# Mutations at a nanobody's interface with a RelE/StbE toxin

The target was a bacterial addiction module toxin of the RelE/StbE family.

Target sequence: MRIIARSTLREFWEVHTDVEQALRAWIDDVAQADWQSPADIKSVYANASFIANNRVVFNIKGNNYRLIVHVRYDISIIFIRFVGSHAEYDKINAETI

Starting nanobody, numbered sequentially along the chain: AVQLQASGGGFVQPGGSLRLSCAASGFTFRIIVMGWFRQAPGKEREFVSYIIWSDGSTYYEDSVKGRFTISRDNSKNTVYLQMNSLRAEDTATYYCAAIARRPGSTSPEGADYWGQGTQVTVSS

Structure prediction before any mutation:
């Protein structure tokens, strides 16, 4: 699947270097994936949260970081909406960011 | 040949407005997404906004939300970026970009096609 934008994740791990390997692994999984439904994602990321508007919340590096995406299955594109610490995640609305 | 022609850049004072246009031509396959990236001197190219061609859904970088509006004119294969409340940090070359129906991009920005760019300068 296509990720928009990978540079958002790179900019984040350049500041938070401890998350780099986990985010690179996530990018590789997505780049090789052909996810057609939430079930396909859950088969790889069992602890992902599925919220309204085809948004998915991933736990990155255990529970240290959260990654929110908007998935467009019809065009095979994932849009990055948010990446941050769990504390920053608690301050935002995952459904609207 | 596939072409993305960006225009509308210029000089503007802080708080001012500009409207960028990007016309697409030469595509033999369906455009899926069009949008804008920008690059300031000494910085990497960063995402600004995308619009999904099929349903008009829009996406914005956080720093431009509420100030910039992307729109389209399907009859002209043209996308627009209305930039309001411009700040000095918005100074950059603005690039129009497109995704067509092709699987898997290797580009870090995820776009397959790029325009020449148009300069936006916000100065006091």
């Amino acid at each position: 699947m296509r990720i928009i934008a990978r540079s958002t994740l790179r900019e984040f791990w350049e500041v938070h270097t401890d998350v780099e390997q986990a985010l690179r692994a996530w990018i590789d999984d997505v780049a090789q994936a052909d996810w057609q439904s939430p079930a396909d994602i859950k088969s790889v990321y069992a602890n992902a949260s599925f919220i309204a508007n085809n948004r998915v919340v991933f736990n990155i590096k255990g529970n240290n970081y959260r990654l929110i995406v908007h998935v467009r299955y019809d065009i095979s594109i994932i849009f990055i909406r948010f990446v941050g610490s769990h504390a920053e995640y608690d301050k935002i609305n995952a459904e609207t960011i | 040949a596939v072409q993305l022609q960006a225009s509308g850049g210029g000089f503007v004072q802080p708080g001012g407005s500009l409207r960028l246009s990007c016309a697409a031509s030469g595509f033999t396959f369906r455009i899926i997404v069009m949008g804008w990236f920008r690059q300031a001197p000494g910085k990497e190219r960063e995402f600004v906004s995308y619009i999904i061609w099929s349903d008009g859904s829009t996406y914005y970088e956080d720093s431009v939300k509420g100030r910039f509006t992307i729109s389209r004119d399907n009859s002209k294969n043209t996308v627009y970026l209305q930039m309001n409340s411009l700040r000095a940090e918005d100074t950059a070359t603005y690039y129009c970009a497109a995704i067509a129906r092709r699987p898997g991009s290797t580009s870090p920005e995820g776009a397959d096609y790029w325009g020449q760019g148009t300069q936006v300068t916000v100065s006091s």

All structures and binding changes were predicted by a model that assessed each variant's interface; none was measured.

## Trial 1. Ser54→Gly and Gly104→Ser

Mutating the binder with Ser54→Gly and Gly104→Ser left computed binding about the same, so the starting design remained the reference. In CDR2, glycine gave up a marginal contact with target Arg72, while CDR3 position 104 only brushed target Arg2 with either residue. Binder Ile32 also lost its contact with target Ile75.

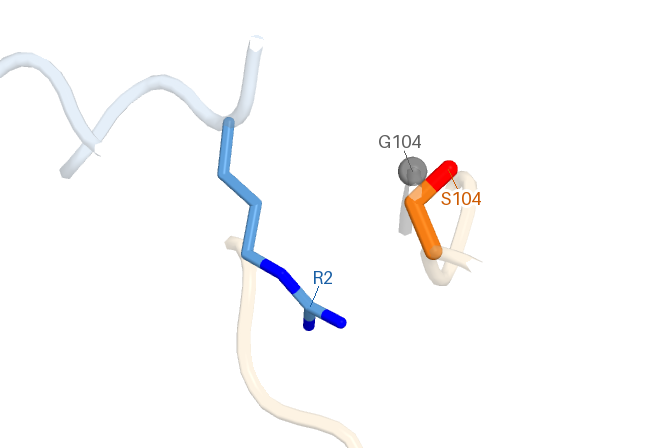
Gly104→Ser beside target Arg2, with the old residue gray, the new one orange and the target's residues blue. Only one of the repeated predictions is pictured each time, with dashes for its possible hydrogen bonds; the discussion ignores those that don't recur across predictions.

## Trial 2. Tyr50→Ala and Tyr59→Phe

Computed binding went up with Tyr50→Ala and Tyr59→Phe, and this CDR2 variant became the reference. Alanine surrendered contacts with target Ile4 and Phe79. Phe59 lost the hydrogen bond to target His70 but lay against His70, Phe79 and now Arg81. Binder framework residues Arg45 and Phe47 gained backbone hydrogen bonds to target Arg10 and Ser7, suggesting that reduced bulk let the framework settle.

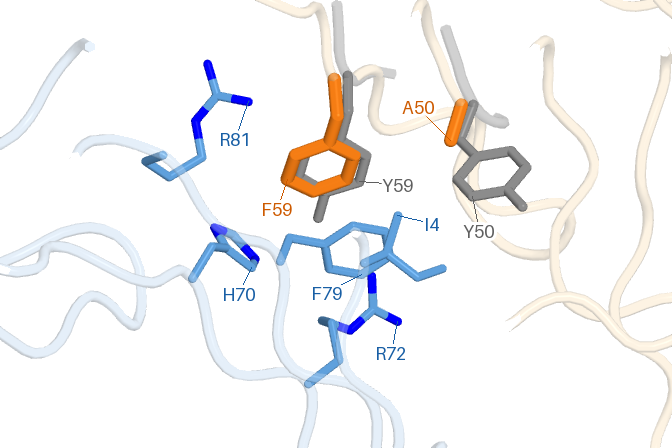
Tyr59→Phe and Tyr50→Ala with target Ile4, His70, Arg72, Phe79 and Arg81.

## Trial 3. Ile99→Thr and Glu109→Leu

Ile99→Thr and Glu109→Leu, both in CDR3, lowered computed binding and were dropped. The smaller, more polar threonine still touched target Arg2, and position 109 had no stable partner before or after. The contacts did not explain the decline.

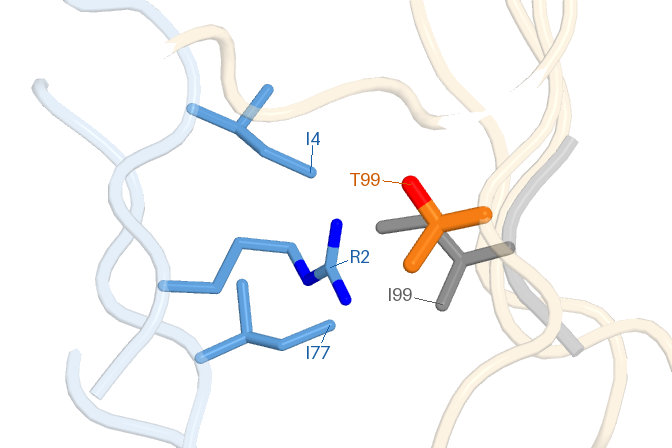
Ile99→Thr near target Arg2, Ile4 and Ile77.

## Trial 4. Phe59→Tyr and Pro108→Tyr

With Phe59→Tyr and Pro108→Tyr, computed binding held level and the reference stood. The restored hydroxyl hydrogen-bonded to target His70, while CDR3 position 108 still only grazed target Arg6. The hydroxyl thus seemed unimportant, pointing tentatively to Ala50 as the source of the earlier gain.

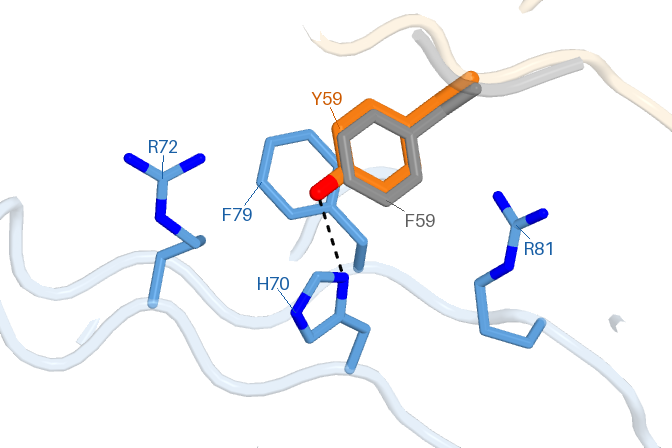
Phe59→Tyr among target His70, Arg72, Phe79 and Arg81.

## Trial 5. Ile32→Pro and Asp55→Asn

Ile32→Pro in CDR1 and Asp55→Asn in CDR2 sent computed binding sharply down and were discarded. Ile32 had rested on target Ile75, and Asp55 had formed a salt bridge with target Arg72. The variant could not be placed reliably, so loop distortion by proline and loss of the charge pair remained only possible causes.

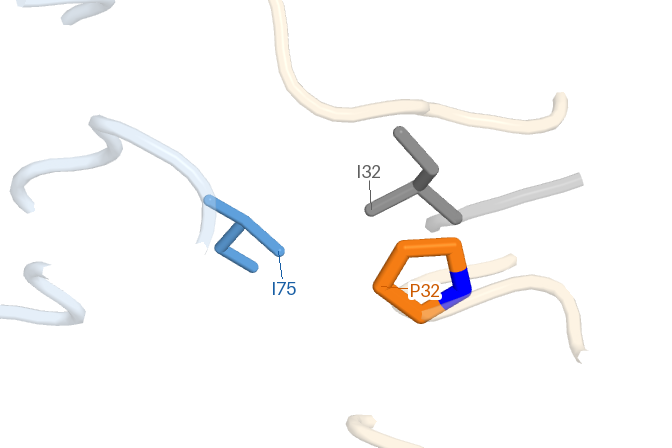
Ile32→Pro with target Ile75.

## Trial 6. Phe59→Trp and Ile99→Asp

Computed binding fell after Phe59→Trp and Ile99→Asp, leaving the reference unchanged. Tryptophan kept the contacts with target His70, Phe79 and Arg81, and aspartate added a salt bridge to target Arg2. However, binder Arg101 now approached that same arginine. Repulsion, or the larger ring, may have outweighed the new bridge.

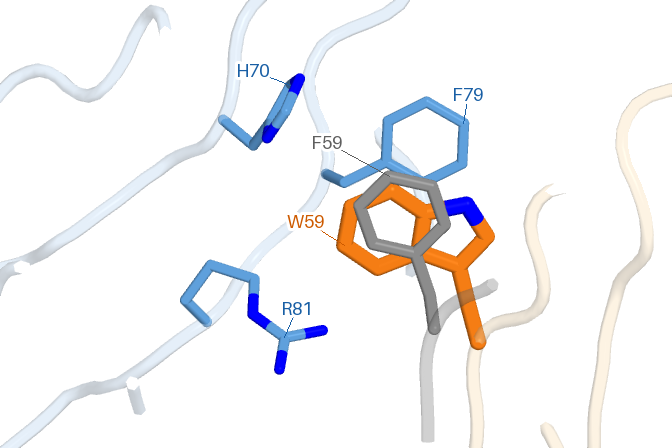
Phe59→Trp against target His70, Phe79 and Arg81.

## Trial 7. Ser54→Gly and Ile99→Leu

Ser54→Gly with Ile99→Leu made little difference to computed binding, and neither was kept. Glycine again removed a faint contact with target Arg72. Leucine stayed on target Arg2 and also reached Ile77, apparently an even exchange between similar hydrophobic side chains.

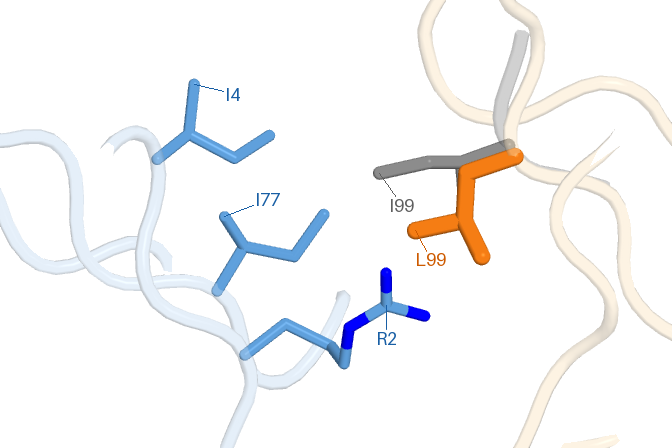
Ile99→Leu beside target Arg2, Ile4 and Ile77.

## Trial 8. Phe59→Glu and Ala100→Asp

Phe59→Glu and Ala100→Asp raised computed binding, and both entered the reference. Glu59 stayed against target His70 and Phe79, adding a hydrogen bond to the histidine and a salt bridge to target Arg81. In CDR3, Asp100 made a backbone hydrogen bond to target Arg2, where alanine had lacked a partner.

Binder Ser57 and Tyr60 gained hydrogen bonds to target Arg72 and Arg81, while the two framework bonds from trial 2 disappeared. Acidic residues plausibly suited this arginine-rich surface, although neither mutation was isolated.

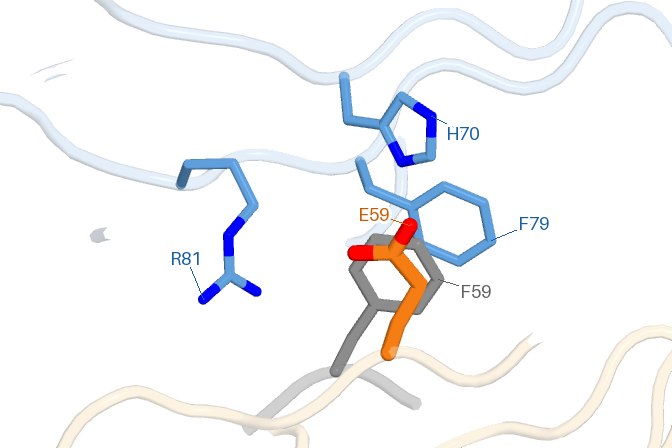
Phe59→Glu with target His70, Phe79 and Arg81.

## Trial 9. Glu59→Phe and Ile99→Tyr

Computed binding rose with Glu59→Phe and Ile99→Tyr, giving a new reference that retained Asp100. Phenylalanine gave up glutamate's polar bonds but covered target His70, Phe79 and Arg81. Tyr99 lay against target Arg2 and Ile4, whereas isoleucine had met Arg2 and Ile77. The binder shifted, recovering the two framework hydrogen bonds and losing those from its Ser57 and Tyr60. The gain could have reflected either ring or the altered seating.

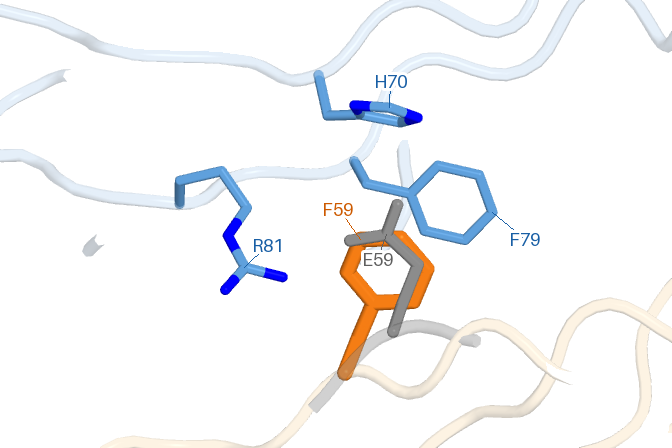
Glu59→Phe with target His70, Phe79 and Arg81.

## Trial 10. Val33→Ile and Tyr99→Leu

Val33→Ile and Tyr99→Leu caused a large drop in computed binding and were not retained. In CDR1, Ile33 pressed on target Ile75, Ile77 and Phe79, which valine had merely skimmed. Leu99 kept tyrosine's partners. Binder Glu109 left target Arg6 for a salt bridge with Arg10. Crowding at position 33 or loss of the ring may have contributed.

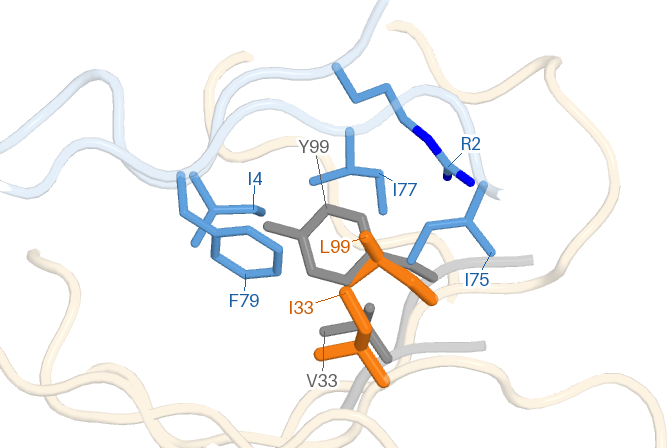
Val33→Ile and Tyr99→Leu among target Arg2, Ile4, Ile75, Ile77 and Phe79.

## Trial 11. Asp55→Tyr and Ser57→Thr

Under Asp55→Tyr and Ser57→Thr, both in CDR2, computed binding went down and the reference stayed. Tyr55 leaned on target Arg72 and hydrogen-bonded to Asp74, while Thr57 lost serine's slight contact with that arginine. The new interactions probably failed to replace aspartate's salt bridge.

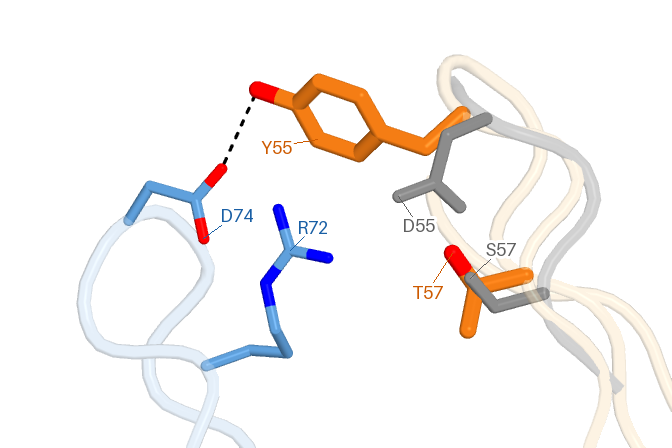
Asp55→Tyr and Ser57→Thr near target Arg72 and Asp74.

## Trial 12. Ile52→Val and Asp55→Trp

Computed binding fell steeply with Ile52→Val and Asp55→Trp, which were set aside. The shorter valine, in CDR2, held target Phe79 but no longer reached Arg72. Tryptophan lost the salt bridge and scarcely met target Arg72 or Asp74. Loosening two holds on one arginine may explain the size of the fall.

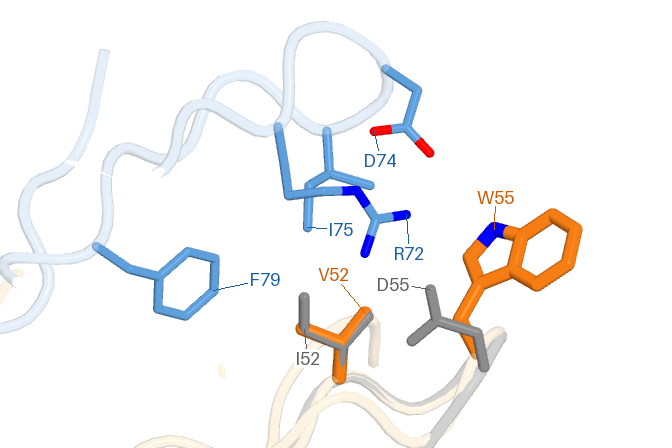
Ile52→Val and Asp55→Trp with target Arg72, Asp74, Ile75 and Phe79.

## Trial 13. Ile32→Trp and Ala50→Leu

Ile32→Trp and Ala50→Leu greatly reduced computed binding and were dropped. Trp32 still touched target Ile75, and Leu50 reached target Phe79, whereas alanine had only brushed Ile4. The binder moved, losing Glu44's packing and Arg45's backbone hydrogen bond, both with target Arg10. Added bulk appeared to displace the framework.

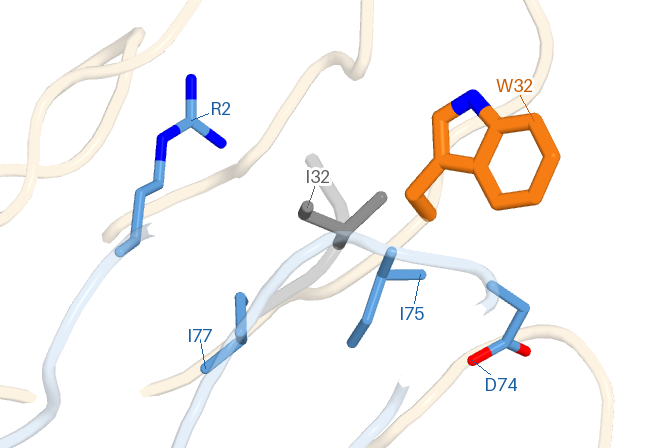
Ile32→Trp near target Arg2, Asp74, Ile75 and Ile77.

## Trial 14. Phe59→Gly and Gly110→Asp

After Phe59→Gly and Gly110→Asp, computed binding declined, and neither was carried forward. Gly59 lost the ring's packing, keeping only a trace of contact with target Arg81. In CDR3, Asp110 exchanged glycine's backbone hydrogen bond to target Arg2 for packing, a hydrogen bond and a salt bridge with target Arg6. These gains seemingly did not cover the losses.

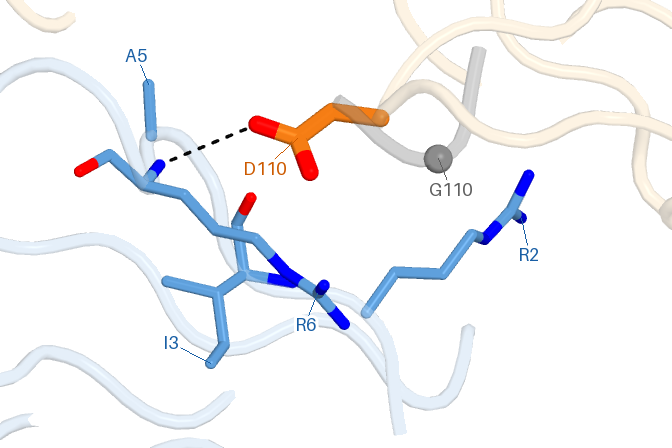
Gly110→Asp beside target Arg2, Ile3, Ala5 and Arg6.

## Trial 15. Gly110→Trp and Asp112→Trp

The CDR3 pair Gly110→Trp and Asp112→Trp drove computed binding far down and was discarded. The tryptophans met target Ile75 and Ile4, respectively, replacing a backbone hydrogen bond and a salt bridge to target Arg2. The binder shifted and lost framework contacts with target Arg10. Hydrophobic bulk appeared a poor substitute for those polar bonds.

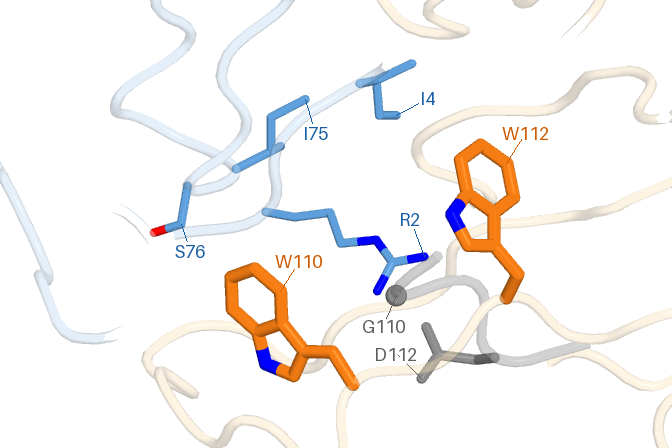
Gly110→Trp and Asp112→Trp with target Arg2, Ile4, Ile75 and Ser76, the old binder superimposed on the new pose.

## Trial 16. Ala50→Arg and Ile52→Glu

Computed binding dropped heavily with Ala50→Arg and Ile52→Glu, and the reference was kept. Ala50 had sat near target Ile4, and Ile52 against target Arg72 and Phe79. No dependable arrangement of the complex emerged, but burying charges against this largely hydrophobic patch was a plausible cost.

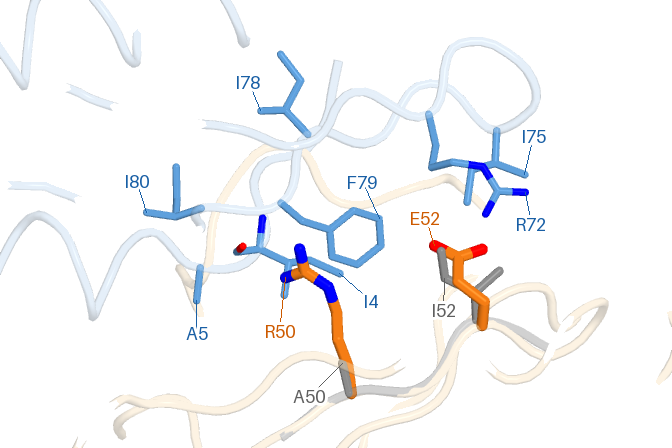
Ile52→Glu and Ala50→Arg superimposed on the earlier pose, near target Ile4, Arg72, Ile75 and Phe79.

## The final design and what the predictions favored

The best design came from trial 9 and carried Tyr50→Ala, Tyr59→Phe, Ile99→Tyr and Ala100→Asp. Its computed binding was far above the starting nanobody's, and its interface was confidently predicted.

Final sequence: AVQLQASGGGFVQPGGSLRLSCAASGFTFRIIVMGWFRQAPGKEREFVSAIIWSDGSTFYEDSVKGRFTISRDNSKNTVYLQMNSLRAEDTATYYCAAYDRRPGSTSPEGADYWGQGTQVTVSS

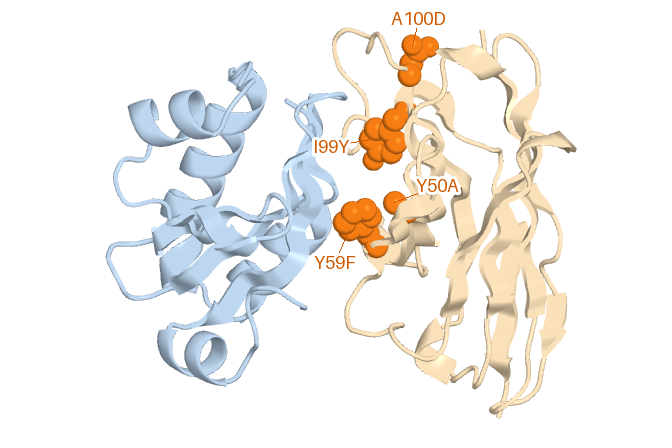
The final complex, with the target pale blue, the binder pale orange and side chains that differ from the start as orange spheres.

The predictions favored polar partners for the target's arginines. Binder Asp55 paired with target Arg72, and binder Glu44 and the Arg45 backbone engaged target Arg10. Target Arg2 was held by binder Asp112, the backbones of Asp100 and Gly110, and the aromatic Tyr99.

Over the target's hydrophobic patch, they favored moderate bulk in the binder: isoleucine at 32 and 52, valine at 33, a small residue at 50 and phenylalanine at 59, where tyrosine and glutamate also appeared acceptable. They disfavored enlarging positions 32, 33 or 50, charging 50 and 52, and replacing Asp55, Gly110 or Asp112. Because every trial paired two mutations, these preferences for single positions remained inferences.